The target is a PilZ domain-containing protein from Methylobacterium.

Target sequence: MDNQRNARRVSVNLNGRISVAGHPAIPCVVHDMSRWGVRLRLVGTDRVPSAFTLTIDATDKVIGCETVWKNADEIGALTDLME

Starting nanobody, numbered sequentially along the chain: QVQLQESGGGLVQPGGSLRLSCAASGFTFSSYFMYWVRQAPEKGLEWVSTILTDGRDKYYKDSVKGRFTVSRDNAKNTLYLQMNSLKPEDAAQYYCATSEPYSVDPDYRGQGTQVTVSS

This is the structural model for those sequences.
């Protein structure tokens, strides 16, 4: 049973928004969620700093995030679960 | 099948330097993001650095920026971490890691190499 971690990653496709100080919120899609973090898709990843706040549109849940990689249209980030 | 073997740890004084290496096999190394993570006693696993597939895009935890440099040699299937200006809080077991291409989870990691910083 070596795929327990893969089964715990959930493709979610949730709408969200990224908060950046001094900037309008940046819309994004949360592609995947796990206990470690999120994979986000958005336009203009170069606008997003290493630390940011993600809000899930449907629930208004606020999640602190730390960028661990990004490319032109995606960000991988660790999450700080706010419970 | 995925195999990662870290080396290069040791005991250094504060302000010292170490260079860690990670030999990779069992997967197409050049196609995967690579990570360094670390774990100090009685602490959780902490992300340190990420390097993307071509070796040019690099990311660091803020507390190590300017002191640590990640690099990779895709021809040798080897990941490196150059650690300068080491501090007592950097003491930890260091692991190289990789994940499935669409994930941030460090699902695959080696046995680690110990870095100890003491006077």
């Amino acid at each position: 049973m070596d795929n327990q971690r893969n089964a715990r990653r959930v493709s979610v496709n949730l709408n969200g928004r990224i908060s950046v100080a001094g900037h309008p919120a940046i819309p994004c899609v949360v592609h995947d969620m796990s206990r470690w973090g999120v994979r986000l898709r958005l336009v203009g990843t170069d606008r997003v700093p290493s630390a940011f706040t993600l809000t899930i549109d449907a629930t208004d849940k606020v999640i602190g995030c730390e960028t661990v990689w990004k490319n032109a249209d995606e960000i991988g980030a660790l999450t700080d679960l706010m419970e | 099948q995925v195999q990662l073997q870290e080396s290069g740890g040791g005991l250094v004084q504060p302000g010292g330097s170490l260079r860690l290496s990670c030999a990779a096999s069992g997967f197409t190394f050049s196609s995967y993001f690579m990570y360094w993570v670390r774990q100090a006693p009685e602490k959780g696993l902490e992300w340190v650095s990420t390097i993307l597939t071509d070796g040019r895009d690099k990311y660091y935890k803020d507390s190590v920026k300017g002191r640590f440099t990640v690099s990779r040699d895709n021809a040798k299937n080897t990941l490196y971490l150059q650690m300068n200006s080491l501090k007592p809080e950097d003491a930890a077991q260091y692991y190289c890691a990789t994940s499935e291409p669409y994930s941030v989870d460090p699902d695959y990691r080696g046995q680690g190499t110990q870095v100890t910083v003491s006077s």

All structures and outcomes here are a model's predictions, plausible but untested by experiment.

## Trial 1: P106F

P106F, in CDR3, improves the modelled interface and becomes the current lead. Proline rests against target Trp36, whereas phenylalanine also reaches Leu78, probably covering this hydrophobic patch better. Nearby, binder Asp107 gains a salt bridge to target Arg35 and a hydrogen bond to Trp36, and the binder's Val104 backbone replaces Asp105 in hydrogen bonding to target Ser34.

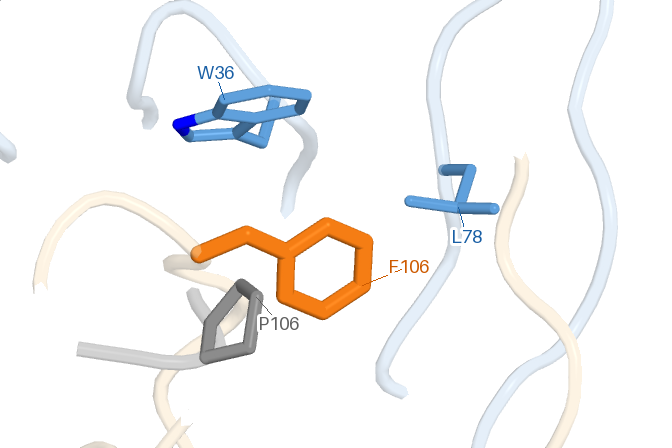
P106F beside target Trp36 and Leu78, with the old side chain gray, the new one orange and target residues blue. The close-ups each come from a single predicted structure, whose polar contacts are dashed; some don't hold up in repeat predictions, and the text doesn't count them.

## Trial 2: F106V and D107E

Together, F106V and D107E come out behind in the prediction. Valine only grazes target Trp36 and misses Leu78, while glutamate loses the aspartate's bonds to target Arg35 and Trp36 despite having the same charge. Either loss could be responsible.

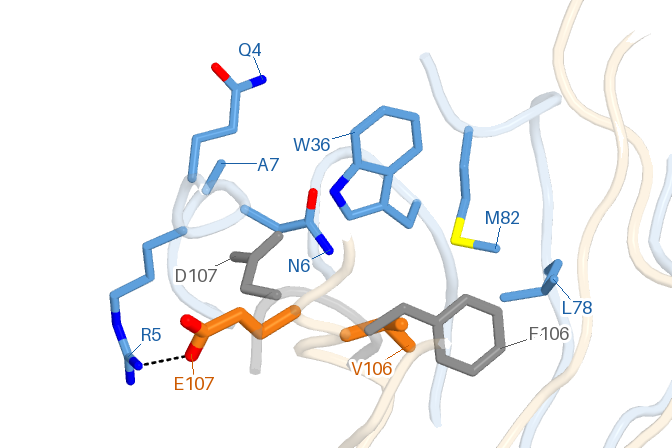
F106V and D107E near target Arg5, Trp36 and Leu78.

## Trial 3: Y59H and V104P

With Y59H and V104P, computed binding drops sharply, and the nanobody cannot be placed reliably. In the current lead, CDR2's Tyr59 lies against target Val68 and Trp69 and hydrogen bonds to the Lys70 backbone. Histidine may be too short for this, while proline would constrain the binder's backbone where Val104 bonds to target Ser34.

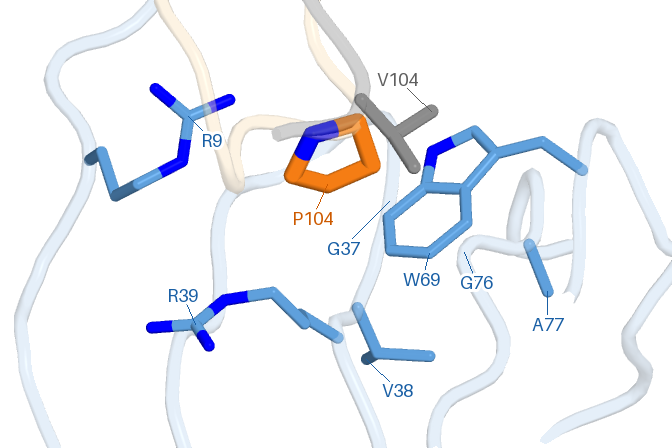
V104P among target Gly37, Val38, Gly76 and Ala77.

## Trial 4: F33W and D107K

F33W with D107K is predicted to destabilize the complex severely, leaving no trustworthy binding geometry. CDR1's Phe33 sits against target Trp69, where a larger ring may not fit. Lysine would bring a positive charge toward target Arg35, though its effect cannot be separated from the tryptophan's.

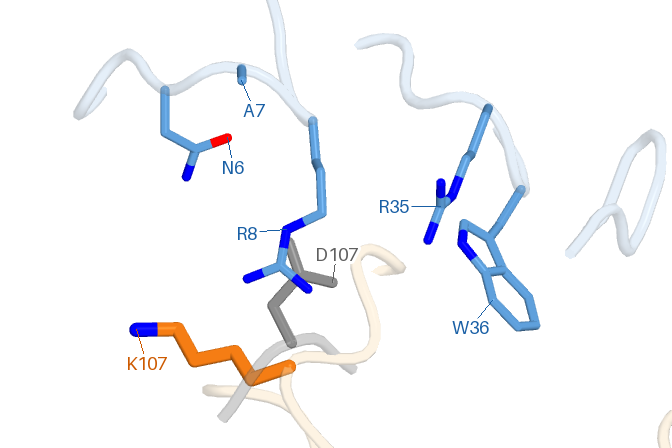
D107K near target Arg35 and Trp36.

## Trial 5: Y102E and F106I

The modelled interface deteriorates greatly with Y102E and F106I. The binder's Tyr102 leans on target Arg39 and Trp69, but glutamate only skims Arg9, Asp32 and Arg39. Isoleucine keeps target Trp36 but loses Leu78, and the nanobody shifts. The loss of broad aromatic surfaces is a plausible cause.

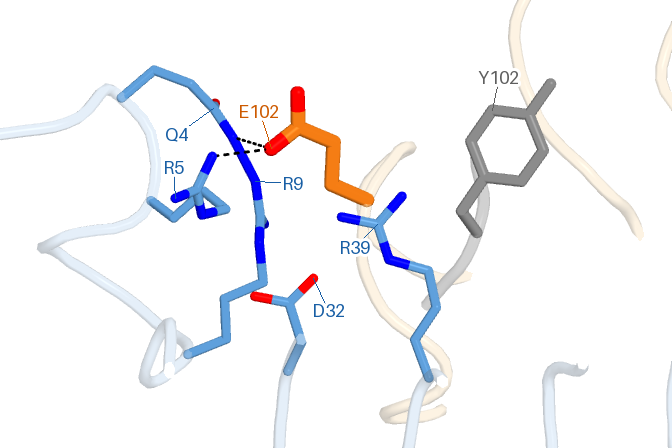
Y102E near target Arg9, Asp32 and Arg39, with the old binder laid onto the new pose.

## Trial 6: S99D and D107E

S99D and D107E come out far behind in the prediction. Binder Ser99 has no stable target contact, so a charge there might disturb CDR3 itself, while the longer glutamate might fit poorly beside target Arg35. The variant's placement is too uncertain to tell.

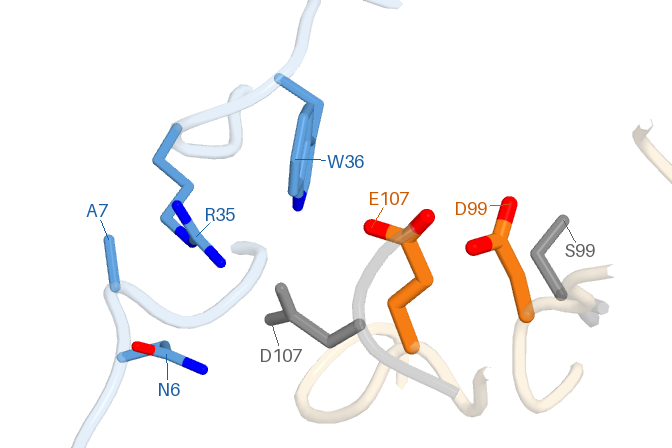
S99D and D107E laid onto the earlier pose, with target Arg35 and Trp36.

## Trial 7: D105V

Computed binding goes down with D105V. The aspartate only brushes target Trp36, whereas valine reaches Val68, Ala77 and Leu78. However, the nanobody shifts, separating its Tyr59 from target Val68 and its Tyr102 from target Arg39, and breaking its Val104 bond to target Ser34. The new hydrophobic contacts apparently cost more than they return.

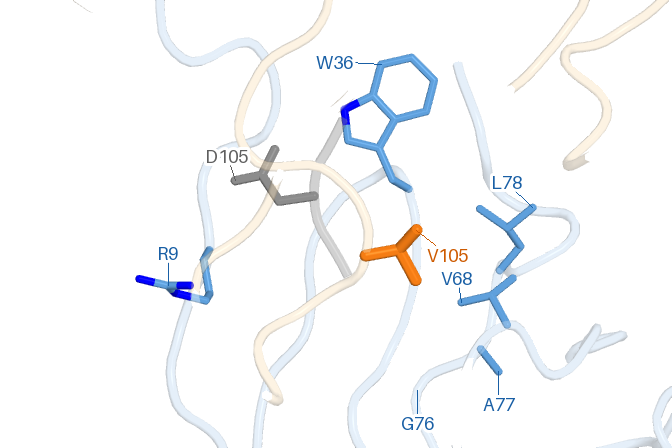
D105V with target Trp36, Val68, Ala77 and Leu78.

## Trial 8: Y59V and V104G

Y59V and V104G are predicted to destabilize the complex greatly, and no dependable arrangement emerges. Valine lacks the hydroxyl that tyrosine can offer the target's Lys70 backbone. Glycine removes the side chain nestled against target Gly37, Val68, Gly76 and Ala77, and may also loosen the loop.

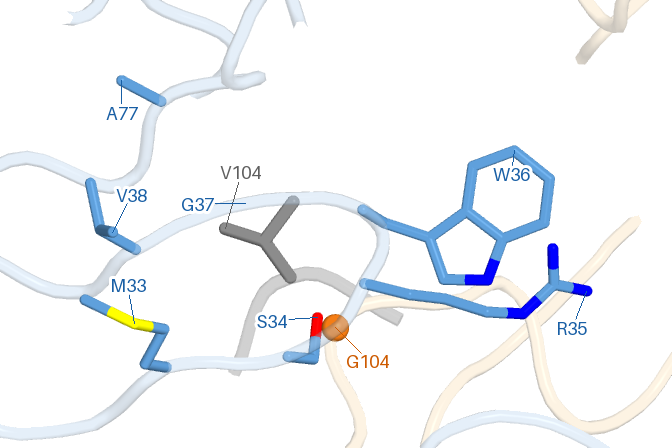
V104G laid onto the earlier pose, near target Ser34, Gly37 and Ala77.

## Trial 9: D107L

On its own, D107L makes the modelled interface deteriorate. Leucine gives up the polar bonds to target Arg35 and Trp36 and finds no lasting partner. Binder Val104 also loses target Ser34, Trp36 and Val68, and new CDR3 backbone hydrogen bonds to target Arg39 and Trp69 seem insufficient to compensate.

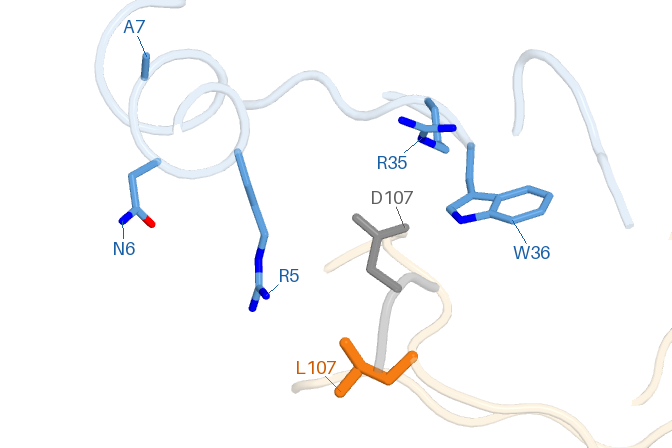
D107L beside target Arg35 and Trp36.

## Trial 10: E100W and D105W

Computed binding falls steeply with E100W and D105W. Binder position 100 has no persistent target contact before or after, while Trp105 settles against target Arg9 and Trp36. The nanobody moves, perhaps to accommodate the bulk, pulling its Tyr102 off target Arg39 and its Val104 off target Trp36 and Val68.

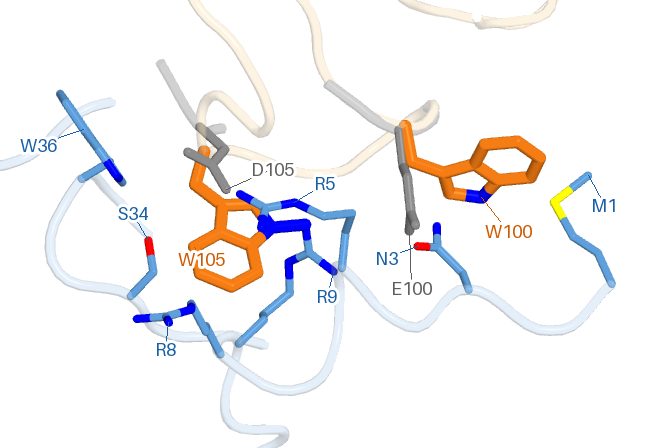
E100W and D105W with target Arg9 and Trp36, the old binder laid onto the new pose.

## Trial 11: Y35M and Y102M

The pair Y35M and Y102M lands far behind in the prediction, without a credible docked structure. In the current lead, CDR1's Tyr35 lightly contacts target Trp69, and CDR3's Tyr102 meets target Arg39 and Trp69. Flexible methionine may substitute poorly for a rigid, polar-tipped ring at either site.

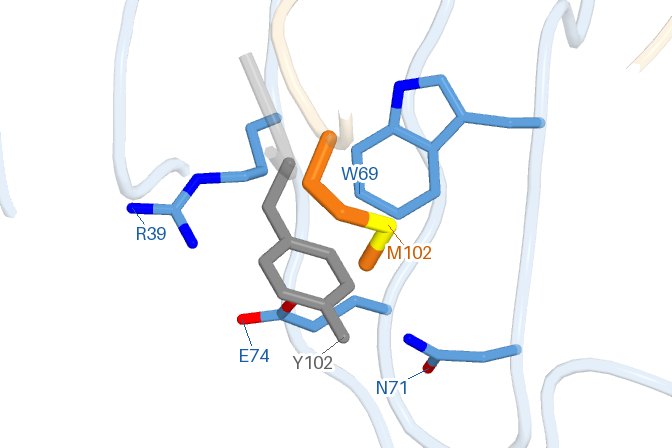
Y102M near target Arg39 and Trp69.

## Trial 12: Y35K

Y35K alone is predicted to destabilize the complex strongly. The light contact with target Trp69 disappears, as do the bonds from binder Val104 to target Ser34 and from binder Asp107 to target Arg35. So large an effect suggests that the tyrosine also supports the shape of the binding surface.

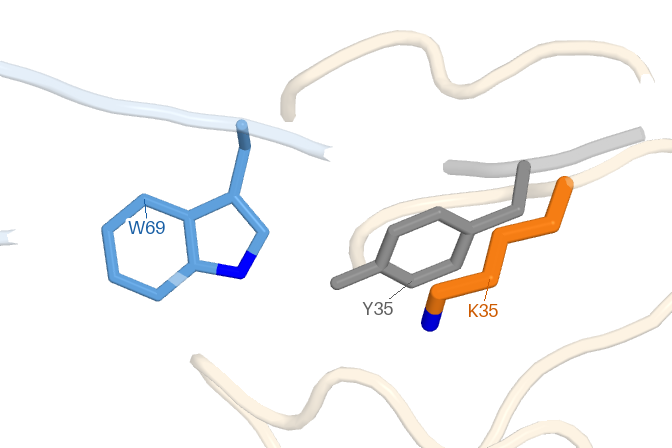
Y35K beside target Trp69.

## Trial 13: T28A and Y102N

Computed binding goes up with T28A and Y102N, and both join P106F in the current lead. CDR1 position 28 stays out of the interface, and asparagine keeps the tyrosine's contacts with target Arg39 and Trp69. Binder Tyr35 and Thr50 now press against target Trp69, with Tyr35 adding a hydrogen bond. This may outweigh the lost salt bridge from binder Lys61 to target Glu66, though neither mutation can be credited alone.

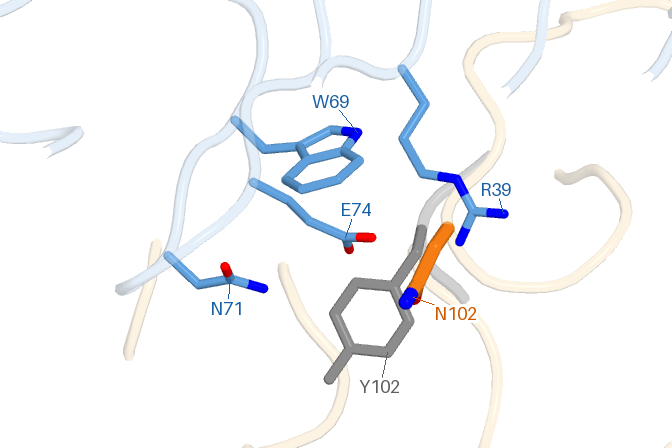
Y102N near target Arg39 and Trp69.

## Trial 14: P101Y and D107T

P101Y and D107T come out ahead in the prediction and are both carried into the current lead. Where proline only grazes target Arg39, the new tyrosine hydrogen bonds to it through the backbone and lies against target Arg9. Threonine loses the salt bridge to target Arg35 and just brushes Trp36, and binder Asn102 eases away from the target. The gains at 101 may drive the result, and the salt bridge is evidently dispensable in this combination.

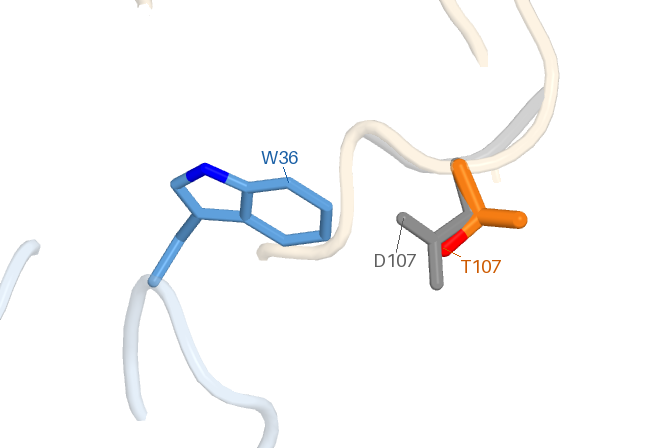
D107T beside target Trp36, with the old binder laid onto the new pose.

## Trial 15: N102Y and V104S

With N102Y and V104S, the modelled interface deteriorates badly and the nanobody's position becomes uncertain. Earlier leads tolerate tyrosine at 102, so suspicion falls on the serine, without proof. A small polar side chain seems ill suited to valine's niche among target Gly37, Val68, Gly76 and Ala77.

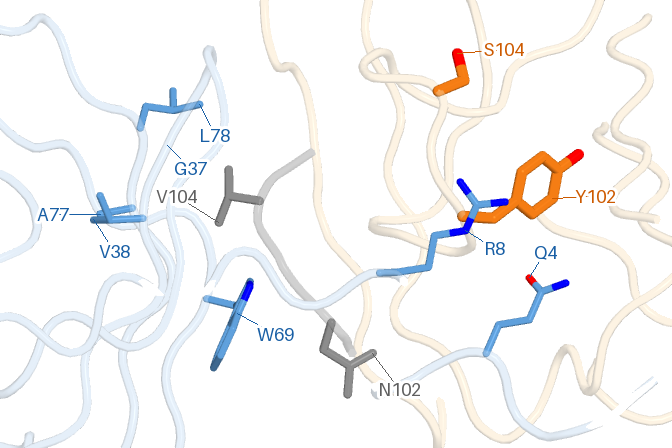
N102Y and V104S laid onto the earlier pose, with target Gly37, Trp69 and Ala77.

## Trial 16: D105L

D105L sends computed binding far down. Leucine retains the aspartate's contacts with target Ser34 and Trp36 and adds Arg9, but binder Tyr101 loses its backbone hydrogen bond to target Arg39. That loss may contribute, as may removing a negative charge near an arginine-rich surface.

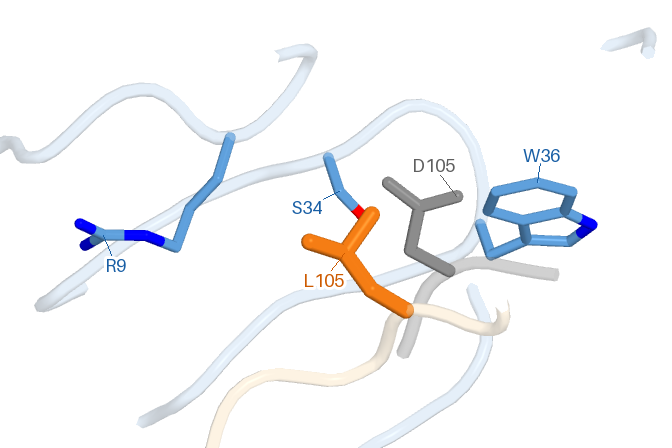
D105L with target Arg9, Ser34 and Trp36.

## Trial 17: Y35L and D105S

Y35L and D105S fall well behind in the prediction, with no convincing placement on the target. Leucine cannot reproduce the tyrosine's hydrogen bond to target Trp69, and serine removes the charge beside target Ser34 and Trp36. Either could account for the large decline.

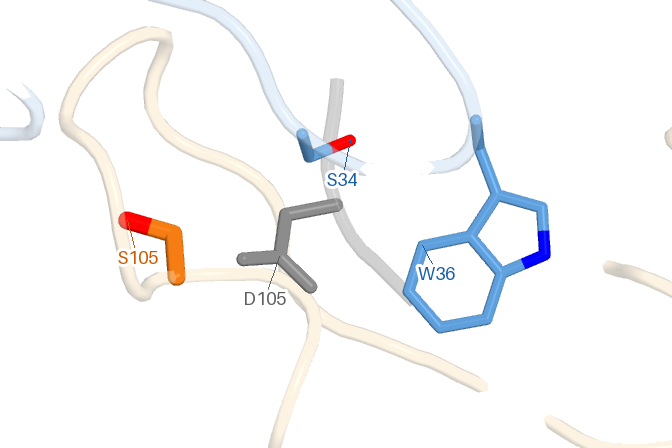
D105S laid onto the earlier pose, near target Ser34 and Trp36.

## Trial 18: T107L

T107L is predicted to destabilize the complex. Leucine trades the threonine's faint contact with target Trp36 for contacts with Gln4 and Ala7 near the target's N terminus. These changes do not readily explain the decline.

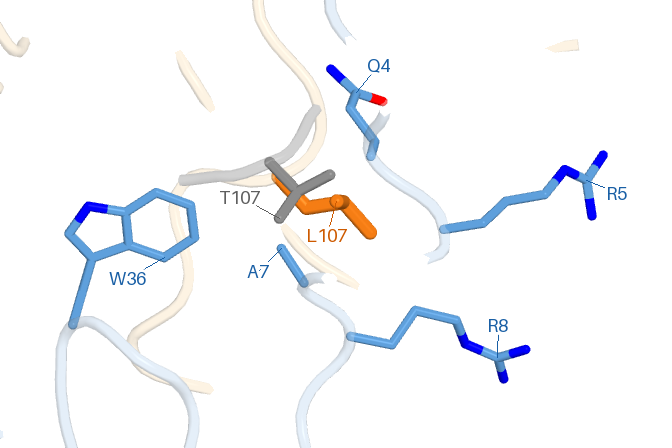
T107L near target Gln4, Ala7 and Trp36, with the old binder laid onto the new pose.

## What the predictions favor

The best design comes from trial 14. It carries T28A, P101Y, Y102N, P106F and D107T, and comes out far ahead of the starting nanobody in the prediction, with a confidently modelled interface.

Final sequence: QVQLQESGGGLVQPGGSLRLSCAASGFAFSSYFMYWVRQAPEKGLEWVSTILTDGRDKYYKDSVKGRFTVSRDNAKNTLYLQMNSLKPEDAAQYYCATSEYNSVDFTYRGQGTQVTVSS

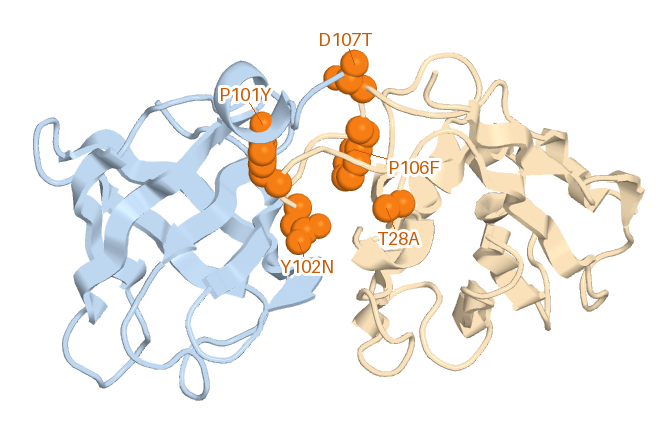
The final complex, with the target pale blue, the binder pale orange and the mutated side chains as orange spheres.

The predictions favor a binder that covers both of the target's interface tryptophans. Target Trp69 is surrounded by binder Phe33, Tyr35, Thr50, Leu52 and Tyr59. Hydroxyl-bearing side chains suit this region: Tyr35 hydrogen bonds to that tryptophan, while Thr50 and Tyr59 bond to the target backbone at Val68 and Lys70.

Target Trp36 and Leu78 favor phenylalanine at binder position 106, the only gain traced to a single mutation, with framework Leu45 and Trp47 alongside. Elsewhere in CDR3, the favored combination has a compact hydrophobic valine at 104, aspartate at 105, and tyrosine at 101 facing target Arg9 and Arg39. Small polar residues serve at 102 and 107, and binder Tyr108 hydrogen bonds to target Arg8.

The predictions argue against lysine at 35, hydrophobic residues at 105 and leucine at 107, even where these add contacts. Every replacement of binder Phe33, Tyr59 or Val104 also fares very poorly, but always alongside another mutation, so the case for keeping each is less direct.